# Reading a Helical Surface: A Minibinder on a Bacterial HPt Domain

The surface covered here is a shallow helical face. A greasy strip of leucines runs along it, bordered by acidic side chains. Beside the strip lie a pair of glycines, a lysine, two histidines and an exposed tyrosine. It belongs to an HPt domain-containing protein from Bacteria, a family known for passing phosphate groups along signalling relays. The binder is an 82-residue minibinder that lays two helices across this face.

Target sequence: MFDNIFDWNLAISRAGGNKDLAHELTGLLAETIKELKPKISEAWASGQIDIASQLTHKLHGGVAYTGAQALQAAAKKFEQATKAGSKDASTYEELYNAMLAFETFVKELD

Starting binder sequence: SNLKKKKKKGGGEGEEEERKRRKILRLLSIIRWLIRNVKKIKKKAKENAGDEKTQEAAKKSLEYAKLFHEFLMDEIYEVANQ

In silico complex, binder last:
């Protein structure tokens, strides 16, 4: 169930087998989402699609070396859609829900 | 003030600048690791030039490394300018 939200084997593999680094990168992603989620939401709500896309590009980069597969896929889809000029809310909603799911996952790690 | 009184360094500001410096050093350490990891990915791809699956995996890994490197540099810039 949680493997779609976060895959530790993948995170450790992306960290070159270094478990401590994998945990550090996961924490860095959590800090990033705490900062970027409200900014992405504000940009989207204000119709500033290019800003929302730029912020998501940064998030997409921040997730690239972790195990957050669902978030990684959602960020890619939203970035691709907004770069193409789409105002489709479904990719935004998927991204927002993936960020919430990741945040919930991180809180349960303790 | 040079009137032979010990200059006050902003204690709170000094601690905040030290925290920013430590965070930048941690991000640079991650960047150094990423550079080494990219070299390893390229070496494995070169050693397996005839294996299409290995080549495609390496290509994706290098794309992710580029995105992550951009992220790390942006984080350093933001910390340095806070």
């Amino acid at each position: 169930m949680f493997d779609n939200i976060f895959d530790w084997n993948l995170a450790i593999s992306r960290a070159g087998g270094n478990k401590d680094l994998a945990h550090e990168l996961t924490g860095l992603l959590a800090e990033t989402i705490k900062e970027l989620k409200p900014k992405i939401s504000e940009a989207w709500a204000s119709g500033q699609i290019d800003i929302a896309s730029q912020l998501t590009h940064k998030l997409h980069g921040g997730v690239a070396y972790t195990g957050a597969q669902a978030l990684q896929a959602a960020a890619k889809k939203f970035e691709q859609a907004t770069k193409a000029g789409s105002k489709d809310a479904s990719t935004y909603e998927e991204l927002y829900n993936a960020m919430l799911a990741f945040e919930t996952f991180v809180k349960e790690l303790d | 003030s040079n009137l032979k009184k010990k200059k006050k360094k902003g204690g709170g500001e000094g601690e905040e600048e030290e925290r920013k410096r430590r965070k930048i050093l941690r991000l640079l350490s991650i960047i150094r690791w990423l550079i080494r990891n990219v070299k390893k990915i390229k070496k494995k791809a070169k050693e397996n030039a005839g294996d299409e699956k290995t080549q495609e995996a390496a290509k994706k890994s290098l794309e992710y490394a580029k995105l992550f490197h951009e992220f790390l540099m942006d984080e350093i810039y933001e910390v340095a300018n806070q």

The binder's first helix set I30 against the target's L25, W33 against A15, L21 and Y65, and R26 in a salt bridge with E24. Its second helix placed F68 on L25 and Y65, F71 on L28, T32, K58, G61 and G62, and the acids E75 and E78 beside K58. Every structure and every outcome below is a model's prediction; none was measured at the bench. Each mutant is compared with the baseline, the best design up to that point.

## 1. L to A at position 67

Position 67 sits on the binder's second helix, where the leucine rested on the target's H60. The swap to alanine was predicted to diminish binding, and the baseline stayed as it was. A67 made only slight contact with G61 and none with H60. Alanine is much smaller than leucine, so lost greasy contact is the likely cause.

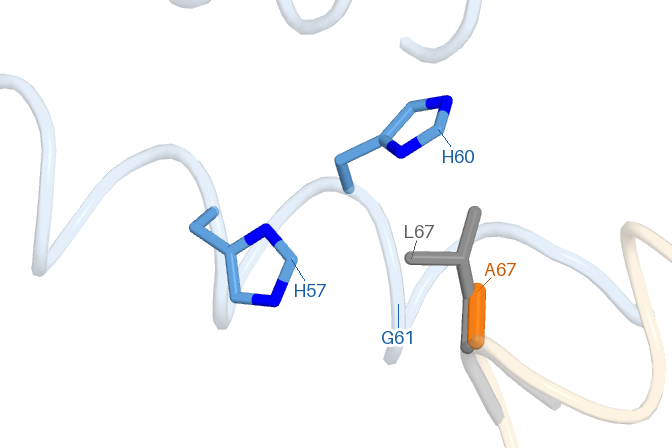
The L to A swap at position 67, old side chain gray and new one orange, with the target's H57, H60 and G61 in blue. These views use one predicted model apiece and draw its polar contacts as dashes; the discussion ignores those that don't recur across predictions.

## 2. D to T at position 74

D74, also on the second helix, came only loosely near the target's K58. With threonine there, computed binding went up, and this mutant became the new baseline. T74 rested properly against K58. Losing a negative charge beside a lysine might have been expected to hurt, but E75 and E78 already supplied charge there, so the closer contact probably counted for more.

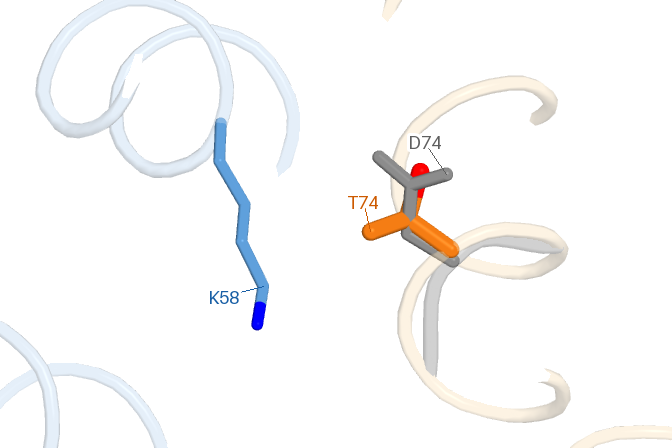
The D to T swap at position 74, beside the target's K58.

## 3. K to A at 23, I to T at 41, Y to H at 64, E to N at 70

Four swaps came together. In the baseline, K23 formed a salt bridge with the target's E31, I41 lightly touched Y65, Y64 lay on R14, A64 and Y65, and E70 hydrogen-bonded to H57. The predicted effect was negative, and the baseline was kept. A23 and T41 had no steady contact with the target, H64 kept A64 and Y65 but lost R14, and N70 only grazed H57. The lost salt bridge and hydrogen bond fit the decline, though the four swaps cannot be separated.

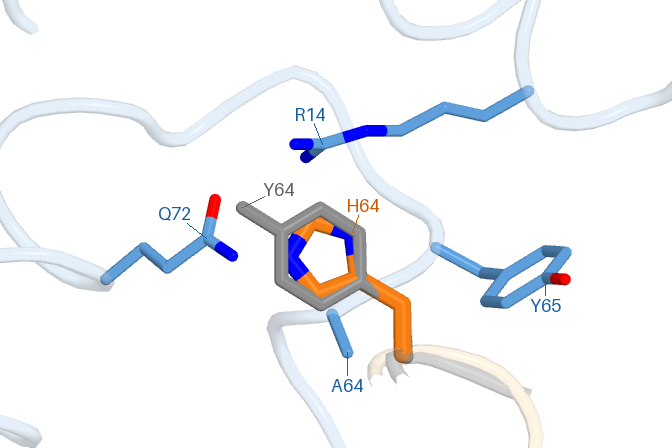
The Y to H swap at position 64, with the target's R14, A64, Y65 and Q72.

## 4. W to F at 33, H to K at 69

W33, on the first helix, covered the target's A15, L21 and Y65; H69 had no steady contact. This pair was predicted to boost binding and was carried forward. F33 held all three of the tryptophan's contacts and added G16, while K69 still touched nothing steadily. N37 now hydrogen-bonded to Y65, although contacts from L27, Y64 and the backbone of S61 were lost. A smaller aromatic ring may simply suit this spot better, but the share owed to K69 is unknown.

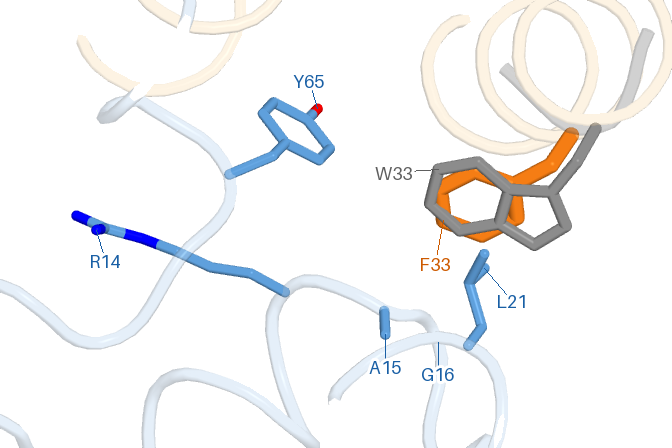
The W to F swap at position 33, with the target's R14, A15, G16, L21 and Y65.

## 5. F to L at 33, A to Y at 65, L to T at 67, E to W at 75

These swaps touched both helices. F33 lay on the target's A15, G16, L21 and Y65, A65 on Y65, and L67 on H60; E75 paired with K58 while sitting close to the like-charged E35. Computed binding went down sharply, so the baseline held. The model could not settle on a placement for the mutant, which leaves no new contacts to read. Trading a small alanine for a bulky tyrosine may have crowded the interface, but any of the four could be responsible.

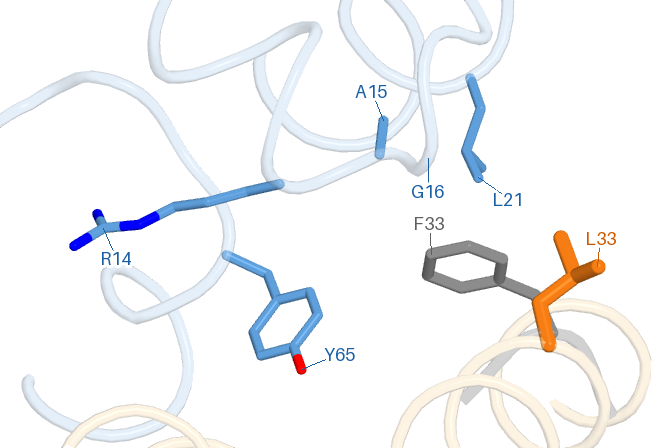
The F to L swap at position 33, laid onto the earlier design's pose, with the target's R14, A15, G16, L21 and Y65.

## 6. I to R at 30, I to M at 41

Both positions are on the first helix. I30 sat against the target's L25, and I41 brushed Y65. The mutant was predicted to diminish binding by a wide margin and was set aside. No dependable pose emerged. Arginine puts a charge where a greasy side chain had met a leucine, a plausible source of trouble, though the swap at 41 came with it.

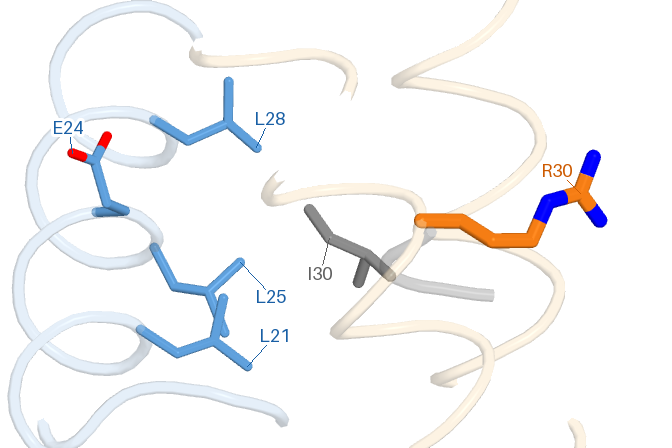
The I to R swap at position 30, with the target's L21, E24, L25 and L28.

## 7. Y to F at 64, F to M at 68, L to A at 72, E to M at 75

All four swaps fell on the second helix. Y64 rested on the target's R14, F68 on L25 and Y65, and L72 lightly on L28, while E75 held its salt bridge with K58. The predicted effect was strongly negative, leaving the baseline in place. Again the model offered no reliable arrangement. Methionine at 75 cannot form the salt bridge, and alanine at 72 offers less greasy surface; the combination does not show which loss mattered most.

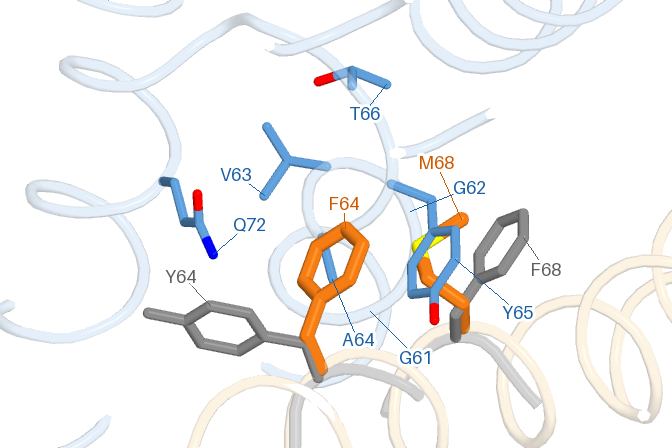
The Y to F swap at position 64 and the F to M swap at position 68, laid onto the earlier design's pose, with target residues G61 to T66 and Q72.

## 8. I to D at 30, N to D at 37, A to G at 65, E to L at 78

I30 touched the target's L25, N37 hydrogen-bonded to Y65 and lay against it, A65 also met Y65, and E78 paired with K58. Computed binding dropped heavily with the four swaps in place, and the mutant was not adopted. Its pose was too uncertain to give contacts. Aspartate at 30 would bring a negative charge to a greasy spot near the target's E24, a likely penalty, but not one that can be isolated here.

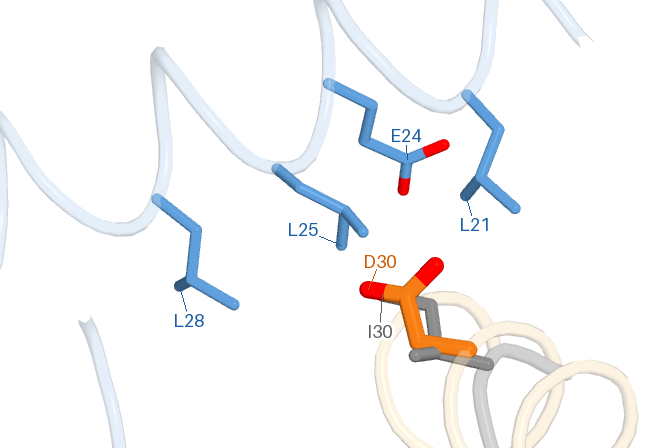
The I to D swap at position 30, laid onto the earlier design's pose, with the target's L21, E24, L25 and L28.

## 9. F to V at position 68

F68 occupied the middle of the second helix, against the target's L25 and Y65. Changed alone to valine, it was predicted to diminish binding greatly, and the baseline remained. No trustworthy pose was returned. Valine is greasy too, so polarity is not the issue; the missing size and aromatic ring probably are.

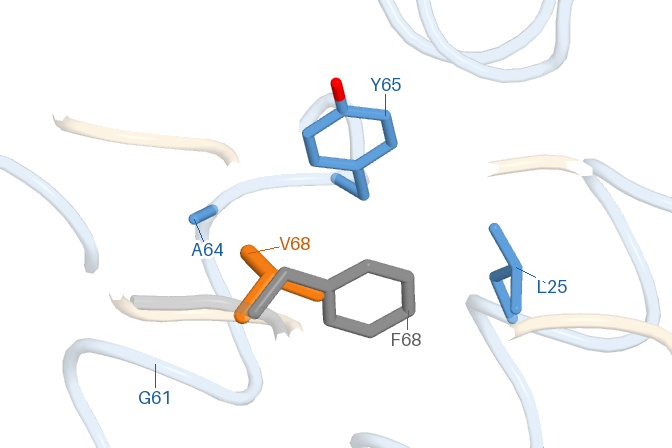
The F to V swap at position 68, laid onto the earlier design's pose, with the target's L25, G61, A64 and Y65.

## 10. L to V at 34, E to D at 47, K to E at 60, Y to N at 64

L34 lay on the target's Y65 and Y64 on R14, whereas E47 and K60 had no steady contact. Together the swaps were predicted to boost binding, and they formed the next baseline. V34 now only skimmed Y65. N64 left R14, settled on A64 and hydrogen-bonded to Q72, while D47 and E60 stayed clear of the target. The new polar contact may have helped, but the gain belongs to the group.

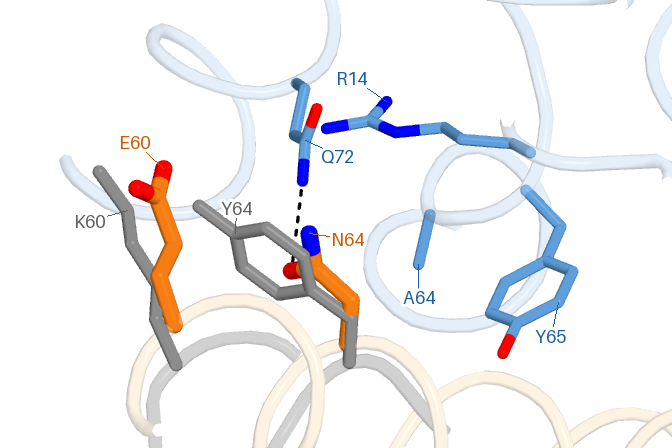
The Y to N swap at position 64 and the K to E swap at position 60, with the target's R14, A64, Y65 and Q72.

## 11. K to S at position 4

K4 lies in the loop at the start of the binder and had no steady contact with the target. Computed binding stayed about level after the swap to serine, so the baseline was unchanged. S4 touched nothing steadily either, which fits a position away from the interface.

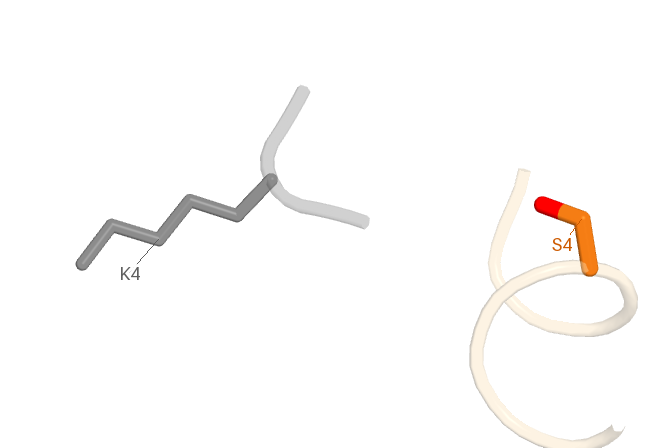
The K to S swap at position 4, with no target residue close enough to be drawn.

## 12. N to F at position 64

N64 rested on the target's A64 and hydrogen-bonded to Q72. Replacing it with phenylalanine had almost no predicted effect, and the baseline was retained. F64 lay on R14 and Q72 instead. The ring's contacts may have made up for the lost hydrogen bond, so the earlier gain need not have depended on asparagine.

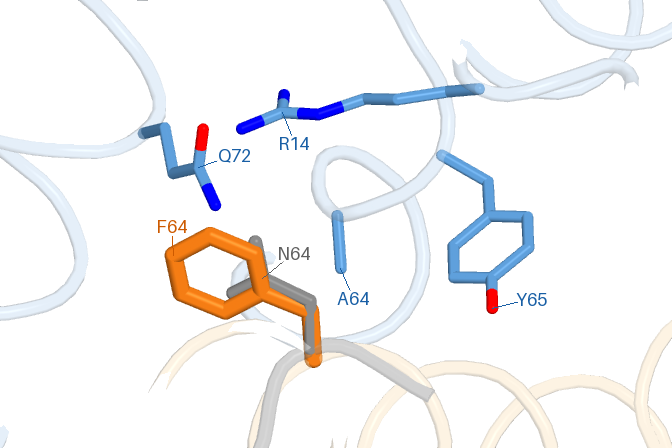
The N to F swap at position 64, with the target's R14, A64, Y65 and Q72.

## 13. N to D at 37, F to M at 68, E to D at 70, F to W at 71

N37 hydrogen-bonded to the target's Y65, F68 covered L25 and Y65, E70 hydrogen-bonded to H57, and F71 lay across L28, T32, K58, G61 and G62. The predicted effect of the four swaps was negative, and the baseline stood. D37 kept its hydrogen bond and M68 its contacts, but D70 merely approached H57 and W71 lost T32. Aspartate's shorter side chain may explain the weakened contact at 70; how much each swap cost is unclear.

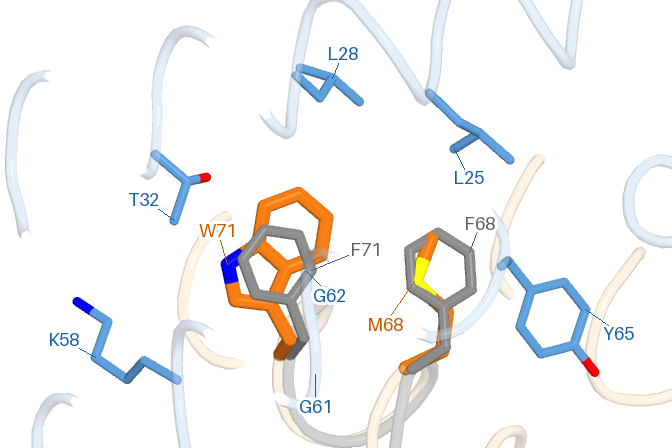
The F to W swap at position 71 and the F to M swap at position 68, with the target's L25, L28, T32, K58, G61, G62 and Y65.

## 14. L to A at 67, F to D at 71

L67 sat on the target's H60, and F71 spanned L28, T32, K58 and the glycine pair. Computed binding fell a long way, and the baseline was left alone. D71 came only marginally near K58, and A67 touched H60 and G61 weakly. L27, I30 and F68 picked up contacts, but N64, E70 and T74 lost theirs. A small charged group is a poor stand-in for a greasy ring, even with a lysine nearby.

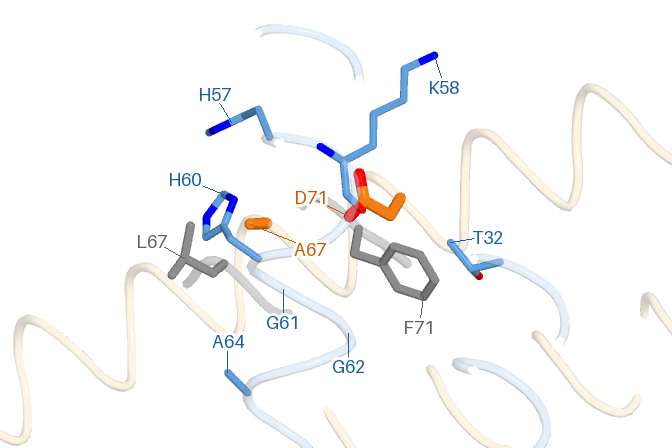
The F to D swap at position 71 and the L to A swap at position 67, with the target's T32, H57, K58, H60, G61, G62 and A64.

## 15. F to L at position 71

Here the same phenylalanine, touching the target's L28, T32, K58, G61 and G62, was changed alone. Leucine was predicted to diminish binding severely, so the baseline did not move. L71 kept only the two glycines, although F68 gained contact with L28. As leucine is also greasy, the ring's greater reach is the likelier missing ingredient.

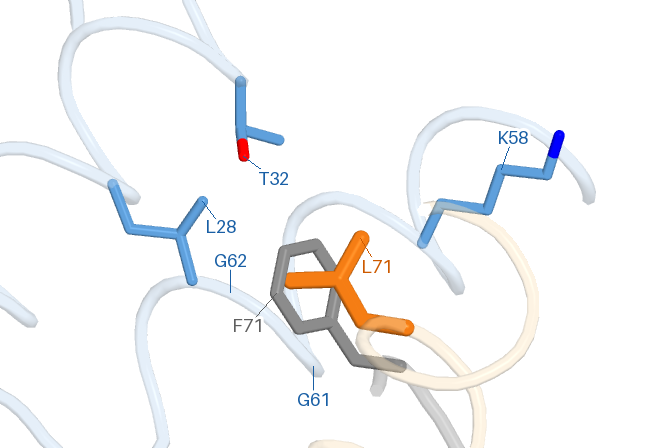
The F to L swap at position 71, with the target's L28, T32, K58, G61 and G62.

## 16. R to Y at 26, A to M at 65, E to L at 70, F to S at 71

R26 formed a salt bridge with the target's E24, A65 met Y65, E70 hydrogen-bonded to H57, and F71 covered L28, T32, K58 and the glycines. With all four changed, the predicted effect was severely negative, and the baseline persisted. No firm pose was available. Serine is small and polar, so it could not replace the ring's greasy cover, though three other swaps were present.

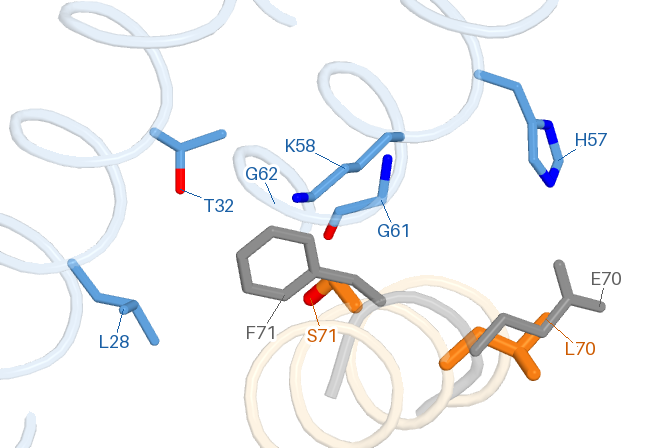
The F to S swap at position 71 and the E to L swap at position 70, laid onto the earlier design's pose, with the target's L28, T32, H57, K58, G61 and G62.

## 17. R to A at 26, F to K at 71, T to W at 74, E to Q at 75

R26 paired with the target's E24, F71 lay on L28, T32, K58 and the glycines, T74 rested on K58, and E75 formed a salt bridge with K58. This mutant was predicted to cut binding drastically and was not carried forward. Its placement stayed unresolved. The swaps removed charges that had paired with the target and brought a new positive one near K58, a likely but unseparated set of costs.

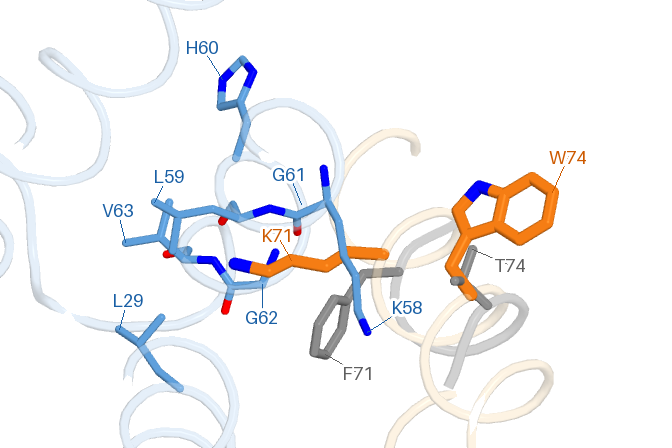
The F to K swap at position 71 and the T to W swap at position 74, laid onto the earlier design's pose, with target residues K58 to V63 and L29.

## The final design

The best design overall was the baseline set by the tenth mutant. It differs from the start by W33F, L34V, E47D, K60E, Y64N, H69K and D74T, and its computed binding is far better than the starting design's.

Final binder sequence: SNLKKKKKKGGGEGEEEERKRRKILRLLSIIRFVIRNVKKIKKKAKDNAGDEKTQEAAKESLENAKLFKEFLMTEIYEVANQ

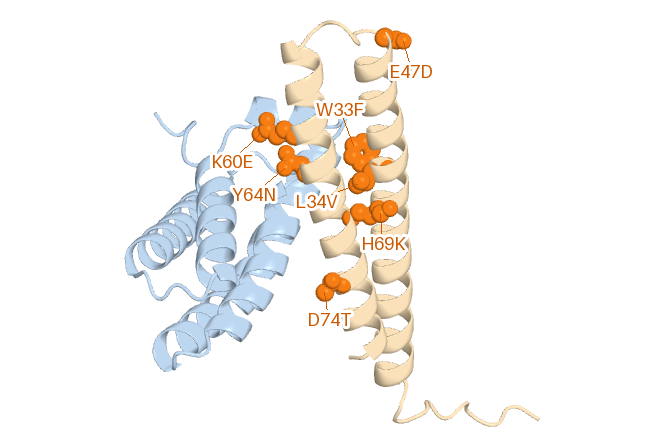
The whole final complex, target pale blue and binder pale orange, with the side chains that differ from the start as orange spheres.

## What this target wants from a binder

The predictions favor aromatic rings at the center of the second helix. Phenylalanine at 71, over the target's L28, T32, K58, G61 and G62, was the clearest case: leucine alone cost a great deal, and every other replacement fell within a losing group. Phenylalanine at 68, against L25 and Y65, also lost heavily when changed alone to valine. Leucine at 67 is favored over alanine for covering H60.

On the first helix, phenylalanine at 33 suits the patch of A15, G16, L21 and Y65, though its gain over tryptophan came alongside another swap. A greasy residue at 30 fits L21 and L25; both charged replacements did badly, but always in company.

Around this core, charge should complement the target: arginine at 26 for E24, and acids at 75 and 78 for K58. Glutamate at 70 for H57, asparagine at 37 and a small alanine at 65 beside Y65 also look worth keeping. Evidence for these six rests on grouped swaps, so it is suggestive only. Threonine at 74 was favored over aspartate on its own.

Position 64 appears more forgiving, since asparagine and phenylalanine scored alike in the later baseline. What to avoid, on these predictions, is shrinking the rings at 68 and 71 or placing charge in the greasy strip.